Scientist: The target is the CRISPR type III-B/RAMP module-associated protein Cmr5 from a Nitrososphaeria archaeon.

Target sequence: MEKRISEEIIRLVANLFIYGKVYRKTCEILGVKGSTRLAILTLEPPLHLPLVRLKGLLGLIPGQNEERYYHKLRKSLAQCATNLYINTKRGVSVSNEVAEVVNLLPERQAIYRLQLIILKALWIAYLMTVKPLAGE

Starting minibinder: MTYEEHLLTFKNGKEFKRLAKEIVEAYKRGDREEMDRLIKEVNSDPNLTPEASFAFAAALFRRLLEVEEESQ

Colleague: All structures and binding changes here are computed predictions, unconfirmed by measurement.

Scientist: What does L64R, in the binder's helix 4, do?

Colleague: It is predicted to impair binding. Leucine rests on target I9; arginine also reaches I5 and hydrogen-bonds to S6. However, binder M1, Y27 and L65 lose contacts, which may outweigh those gains.

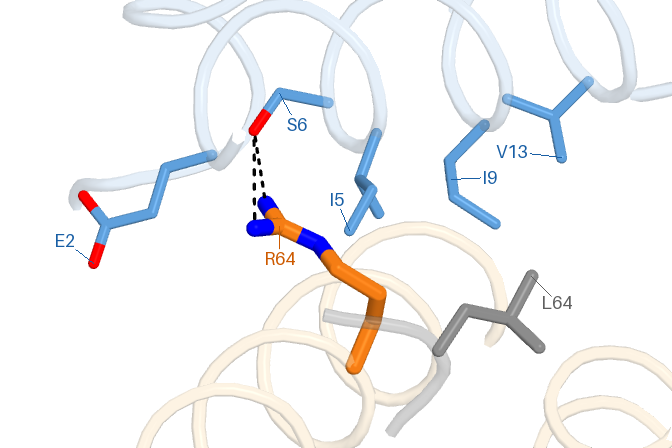
L64R near target I5, S6 and I9, with the old side chain gray, the new one orange and target residues blue. Only one of the repeated predictions is pictured each time, with dashes for its possible hydrogen bonds; some don't hold up in repeat predictions, and the text doesn't count them.

Scientist: And T2V in the opening loop, with E51R in helix 4?

Colleague: Predicted affinity is lower. Valine gains target P46, but arginine gives up glutamate's hydrogen bond to target Y126 and salt bridge with K131. Reversing the charge beside a lysine is a plausible cause.

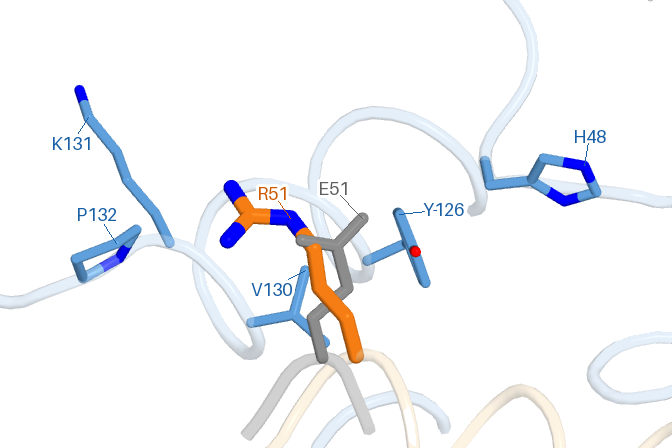
E51R beside target Y126, V130 and K131.

Scientist: What about F54I with A58L, both in helix 4?

Colleague: That mutant comes out far behind in the prediction. Binder F54 nestles among target I18, Y19, V22, T42, L43, L47 and Y126, while binder A58 only grazes L43. Isoleucine may underfill this pocket, but no reliable pose emerges to show it.

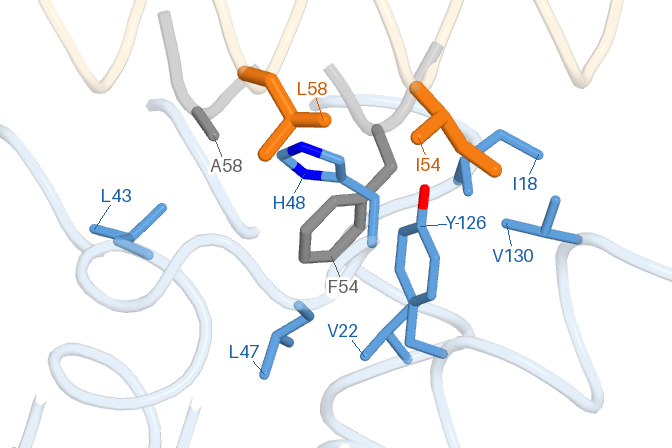
F54I and A58L among target I18, V22, L43 and Y126.

Scientist: Y27F in helix 2, plus E68F in helix 4?

Colleague: Predicted binding is essentially unchanged, so the starting design remains the template. The phenylalanines keep the old contacts, with target L12 and I5 respectively, and find no new partners.

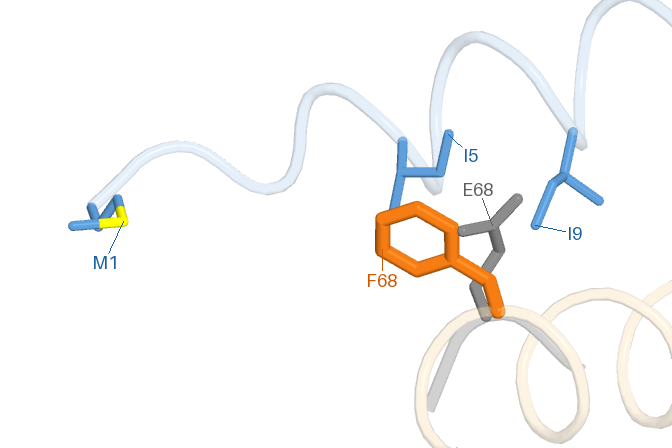
E68F near target I5 and I9.

Scientist: How does Y3M, in helix 1, fare with E51L?

Colleague: Predicted affinity is much lower. Methionine still lies against the target's P46–H48 loop but lacks tyrosine's hydrogen bonds to the P45 and L47 backbone. Leucine keeps target V130 and loses Y126 and K131. Greasy contact seems a poor replacement for these polar links, though neither substitution is isolated.

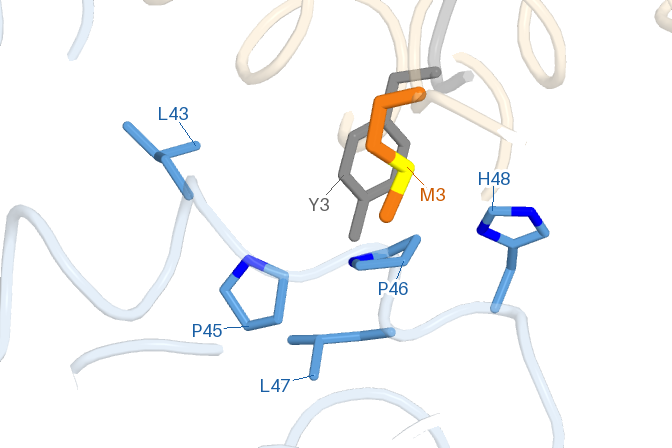
Y3M against target P45, P46, L47 and H48.

Scientist: Suppose F54I is paired with F61Y, further along helix 4?

Colleague: The pair is predicted to impair binding severely. Binder F61 originally touches target I9, I10 and L43; the mutant's placement is too uncertain to read contacts from. Both mutants carrying F54I behave this way, which casts suspicion on losing that ring.

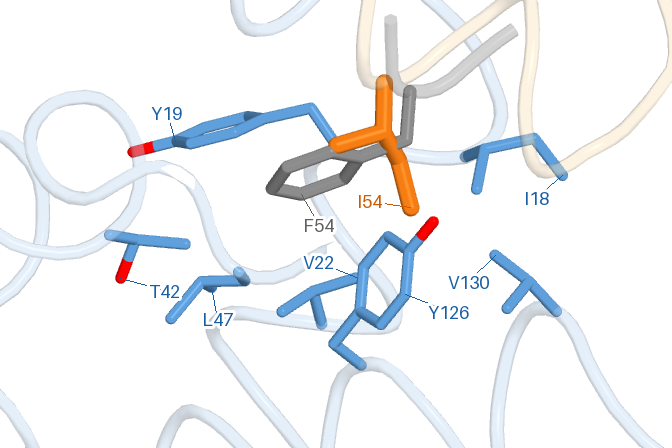
F54I among target Y19, V22, T42 and Y126.

Scientist: And F61H alone?

Colleague: It comes out about level in the prediction and is not kept. Histidine retains target I9 and L43 while losing I10, so a smaller, more polar ring appears tolerable.

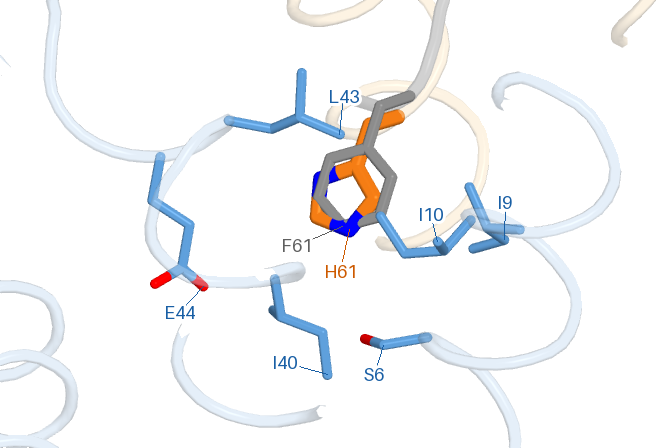
F61H near target I9, I10 and L43.

Scientist: What happens with Y3H?

Colleague: It is predicted to improve binding and becomes the template. Tyrosine's hydrogen bonds to the backbone of target P45 and L47 give way to histidine's with the backbone of L43 and E44. The shorter ring may suit these backbone groups better, despite losing tyrosine's packing.

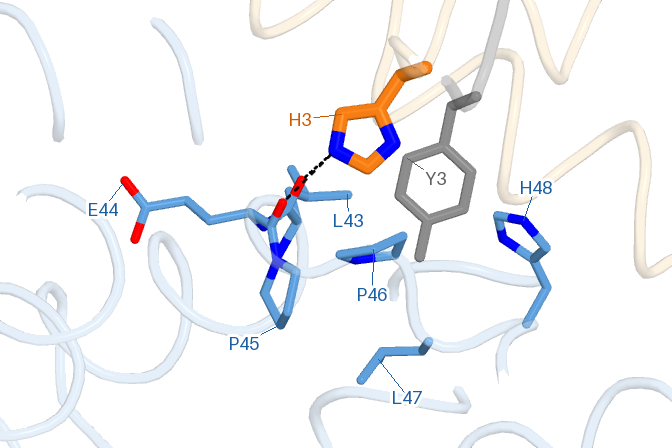
Y3H beside the target stretch from L43 to H48.

Scientist: R32K and K40A, both in helix 3?

Colleague: Predicted affinity is higher, and both join the template. Position 32 trades target L12 for E8, whose charge suits lysine, while position 40 has no lasting contact either way. The binder shifts, bringing its Y27 and M35 against target E8 and breaking its H3 hydrogen bonds. Neither substitution can be credited alone.

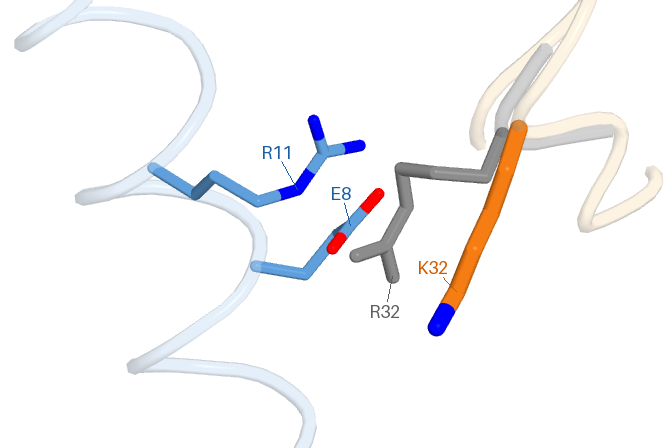
R32K near target E8 and R11, with the old binder overlaid on the new pose.

Scientist: What of Y27L with N43E, in helices 2 and 3?

Colleague: They fall far behind the template in the prediction. Leucine loses tyrosine's hold on target E8 and I9, and the binder moves. Glutamate still touches target F17 but loses asparagine's hydrogen bonds to the N15 and F17 backbone, perhaps because it lacks the amide's donor group.

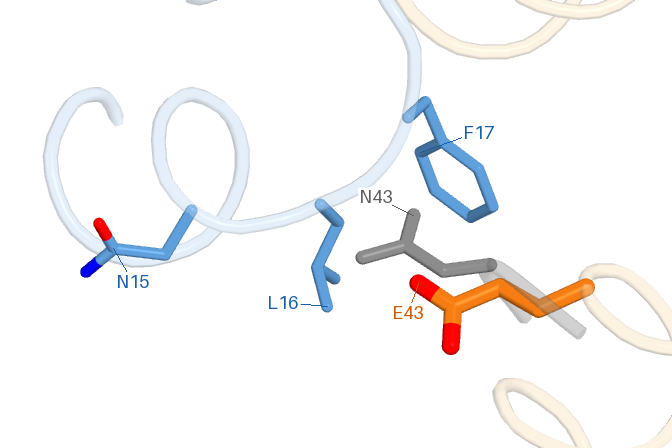
N43E beside target N15, L16 and F17.

Scientist: And L60T, in helix 4?

Colleague: Predicted affinity drops sharply. Leucine only brushes target V13 in this template, and threonine has no steady partner, so local contacts hardly explain the drop. The binder's repositioning may matter, as its Y27, K32 and M35 all leave target E8.

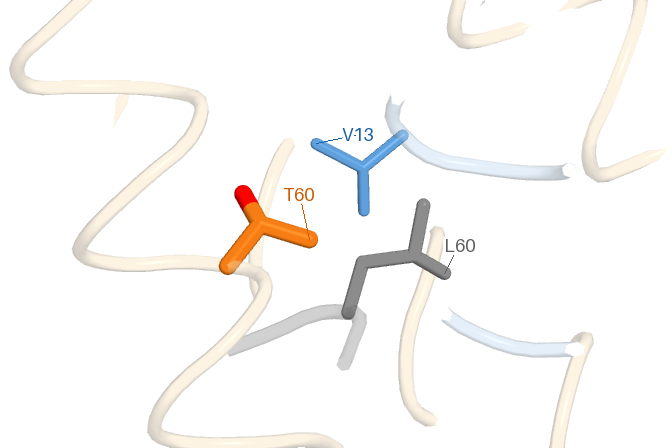
L60T near target V13.

Scientist: How about S53V with A57E, in the same helix?

Colleague: This mutant is predicted to impair binding greatly. Valine keeps target I18 but loses serine's hydrogen bonds to the F17 and Y19 backbone. Glutamate, replacing an alanine against target Y19, bonds to the backbone from F17 to Y19, yet the pose shifts and binder V42 and N43 leave target L16. Larger side chains may crowd this spot.

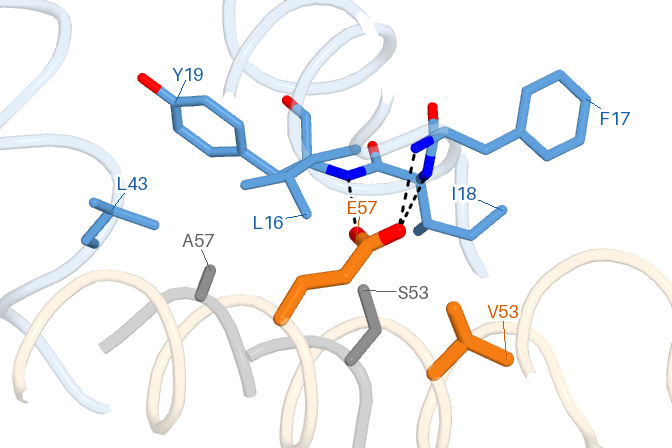
S53V and A57E beside target L16, F17, I18 and Y19.

Scientist: What does F54Q do?

Colleague: Predicted affinity is far lower, with no dependable pose. The template's phenylalanine sits among target Y19, V22, T42, L43 and Y126, and polar glutamine presumably cannot replace a ring in that largely hydrophobic pocket.

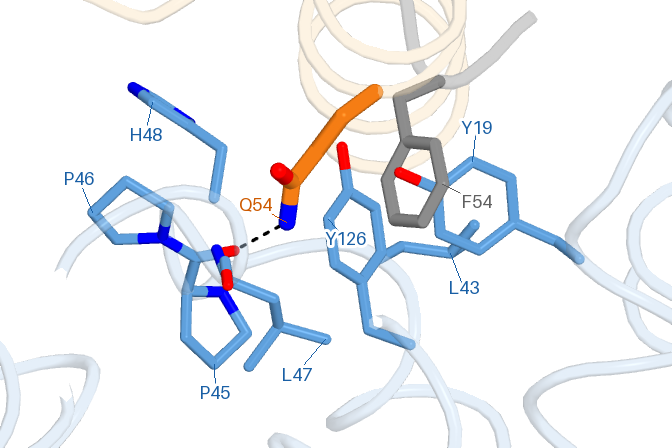
F54Q near target Y19, L43 and Y126.

Scientist: H6Y in helix 1, with K21D in helix 2?

Colleague: The pair comes out ahead in the prediction and is carried forward. Tyrosine lies against target H48, where the template's histidine has no stable contact; position 21 makes none before or after. The binder resettles, restoring its H3 bonds to target L43 and E44 and returning its Y27 to target L12. The larger ring may steady helix 1, though K21D could contribute.

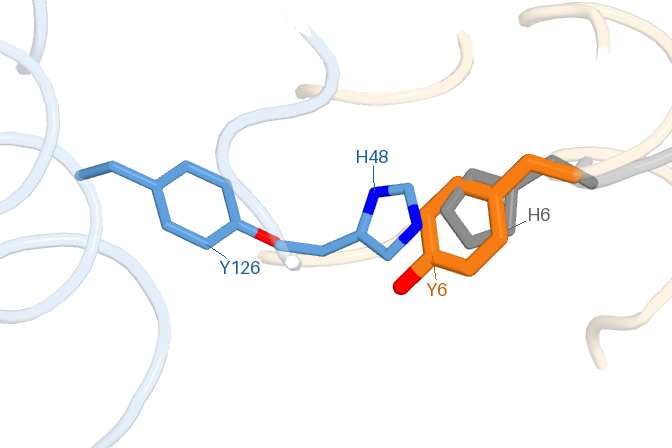
H6Y near target H48 and Y126, with the old binder overlaid on the new pose.

Scientist: Then what about Y6T?

Colleague: It is predicted to impair binding substantially. Threonine scarcely reaches target H48, and the hydrogen bonds from binder H3 to target L43 and binder E51 to target Y126 disappear. That suggests tyrosine's reach matters in this template.

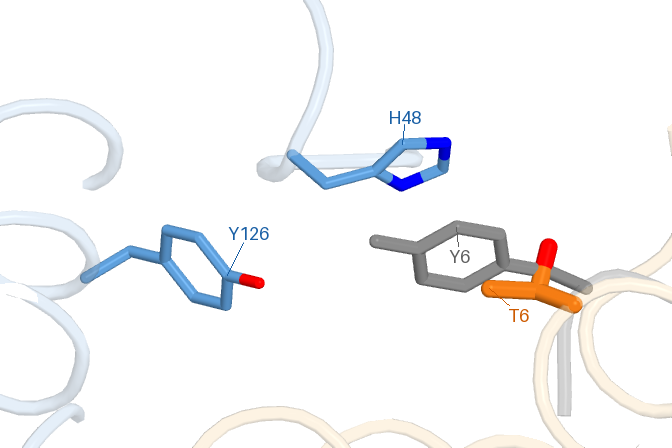
Y6T near target H48 and Y126.

Scientist: S53E with S71A, both in helix 4?

Colleague: Predicted affinity is lower. Serine 53 simply touches target I18 here; glutamate adds L16 and hydrogen bonds to the F17 and I18 backbone. Meanwhile, binder N43 loses target F17 and binder V42 loses target L16. Position 71 has no regular partner in either form.

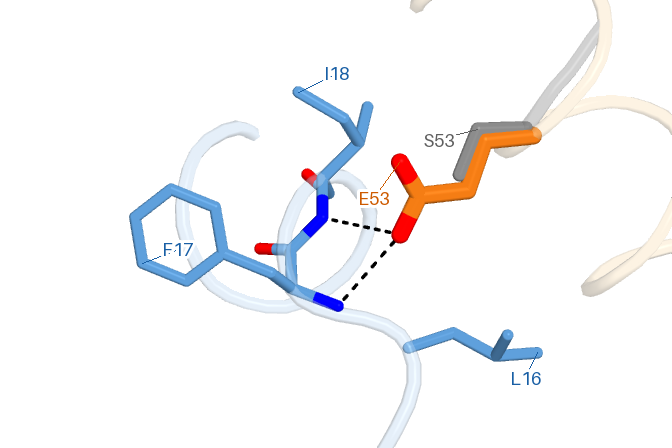
S53E beside target L16, F17 and I18.

Scientist: And S53E with T2S?

Colleague: That comes out behind in the prediction. Neither residue at position 2 holds the target steadily. Glutamate makes the same backbone bonds, again with the loss of binder N43's bond to target F17 and binder V42's contact with target L16.

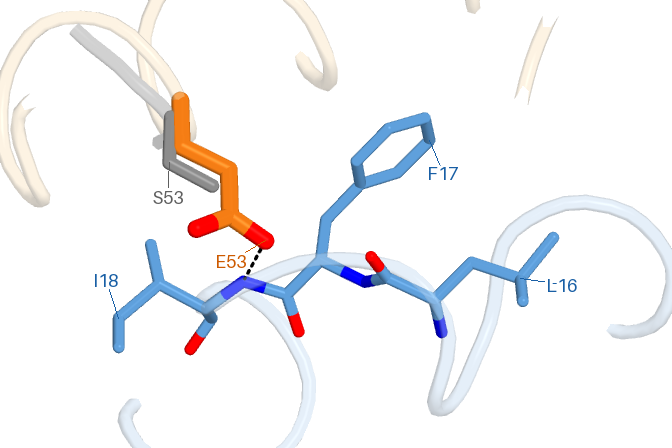
S53E with the target's L16–I18 segment.

Scientist: What if S53E accompanies A20I, in helix 2?

Colleague: This is also predicted to impair binding. Position 20 makes no persistent contact before or after, and the same exchange of bonds recurs. With three different companions, S53E is the likely cause, perhaps because glutamate competes with binder N43 for the target backbone.

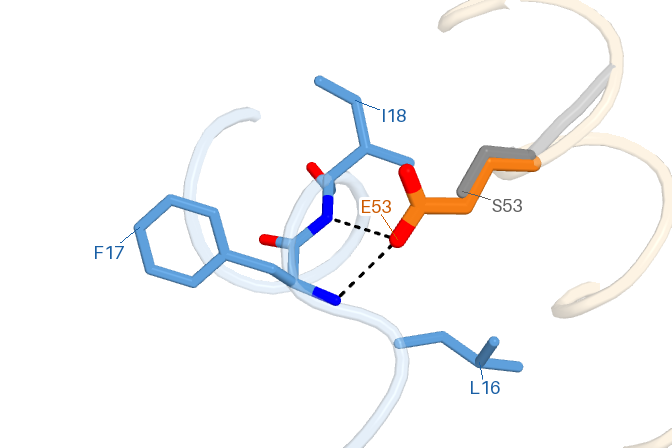
S53E near target residues L16, F17 and I18.

Scientist: Which design is best overall?

Colleague: The template carrying Y3H, H6Y, K21D, R32K and K40A. It comes out far ahead of the start in the prediction, with a confidently modelled interface.

Final sequence: MTHEEYLLTFKNGKEFKRLADEIVEAYKRGDKEEMDRLIAEVNSDPNLTPEASFAFAAALFRRLLEVEEESQ

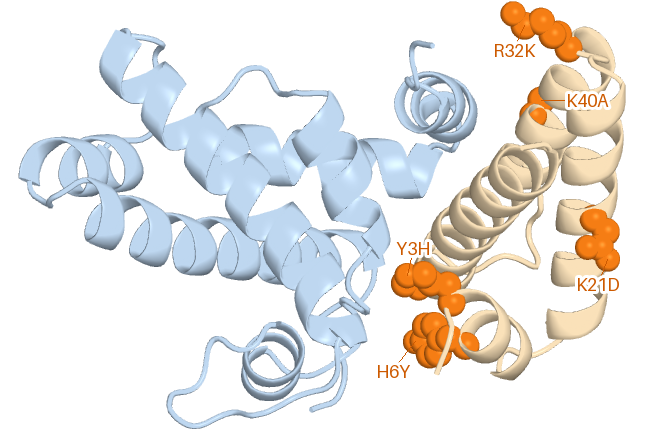
The final complex, with the target pale blue, the binder pale orange and side chains that differ from the start as orange spheres.

Scientist: So what does this target want from a binder?

Colleague: The predictions favor a hydrophobic face on helix 4, with aromatic F54 in the pocket around target Y19, V22 and L43, and a ring at 61, phenylalanine or histidine, against target I9. Leucine is preferred to threonine at binder position 60 despite little direct contact. In helix 1, they favor histidine at 3 for the target's L43–E44 backbone and tyrosine at 6 for target H48.

They also favor keeping two polar anchors: binder N43's amide at the backbone of target N15 and F17, and binder E51's acid beside target Y126 and K131. Binder positions 53 and 57 seem best left small. They disfavor removing the ring at 54, threonine at 6, arginine at 64 and glutamate at 53, where new hydrogen bonds come at the expense of existing contacts.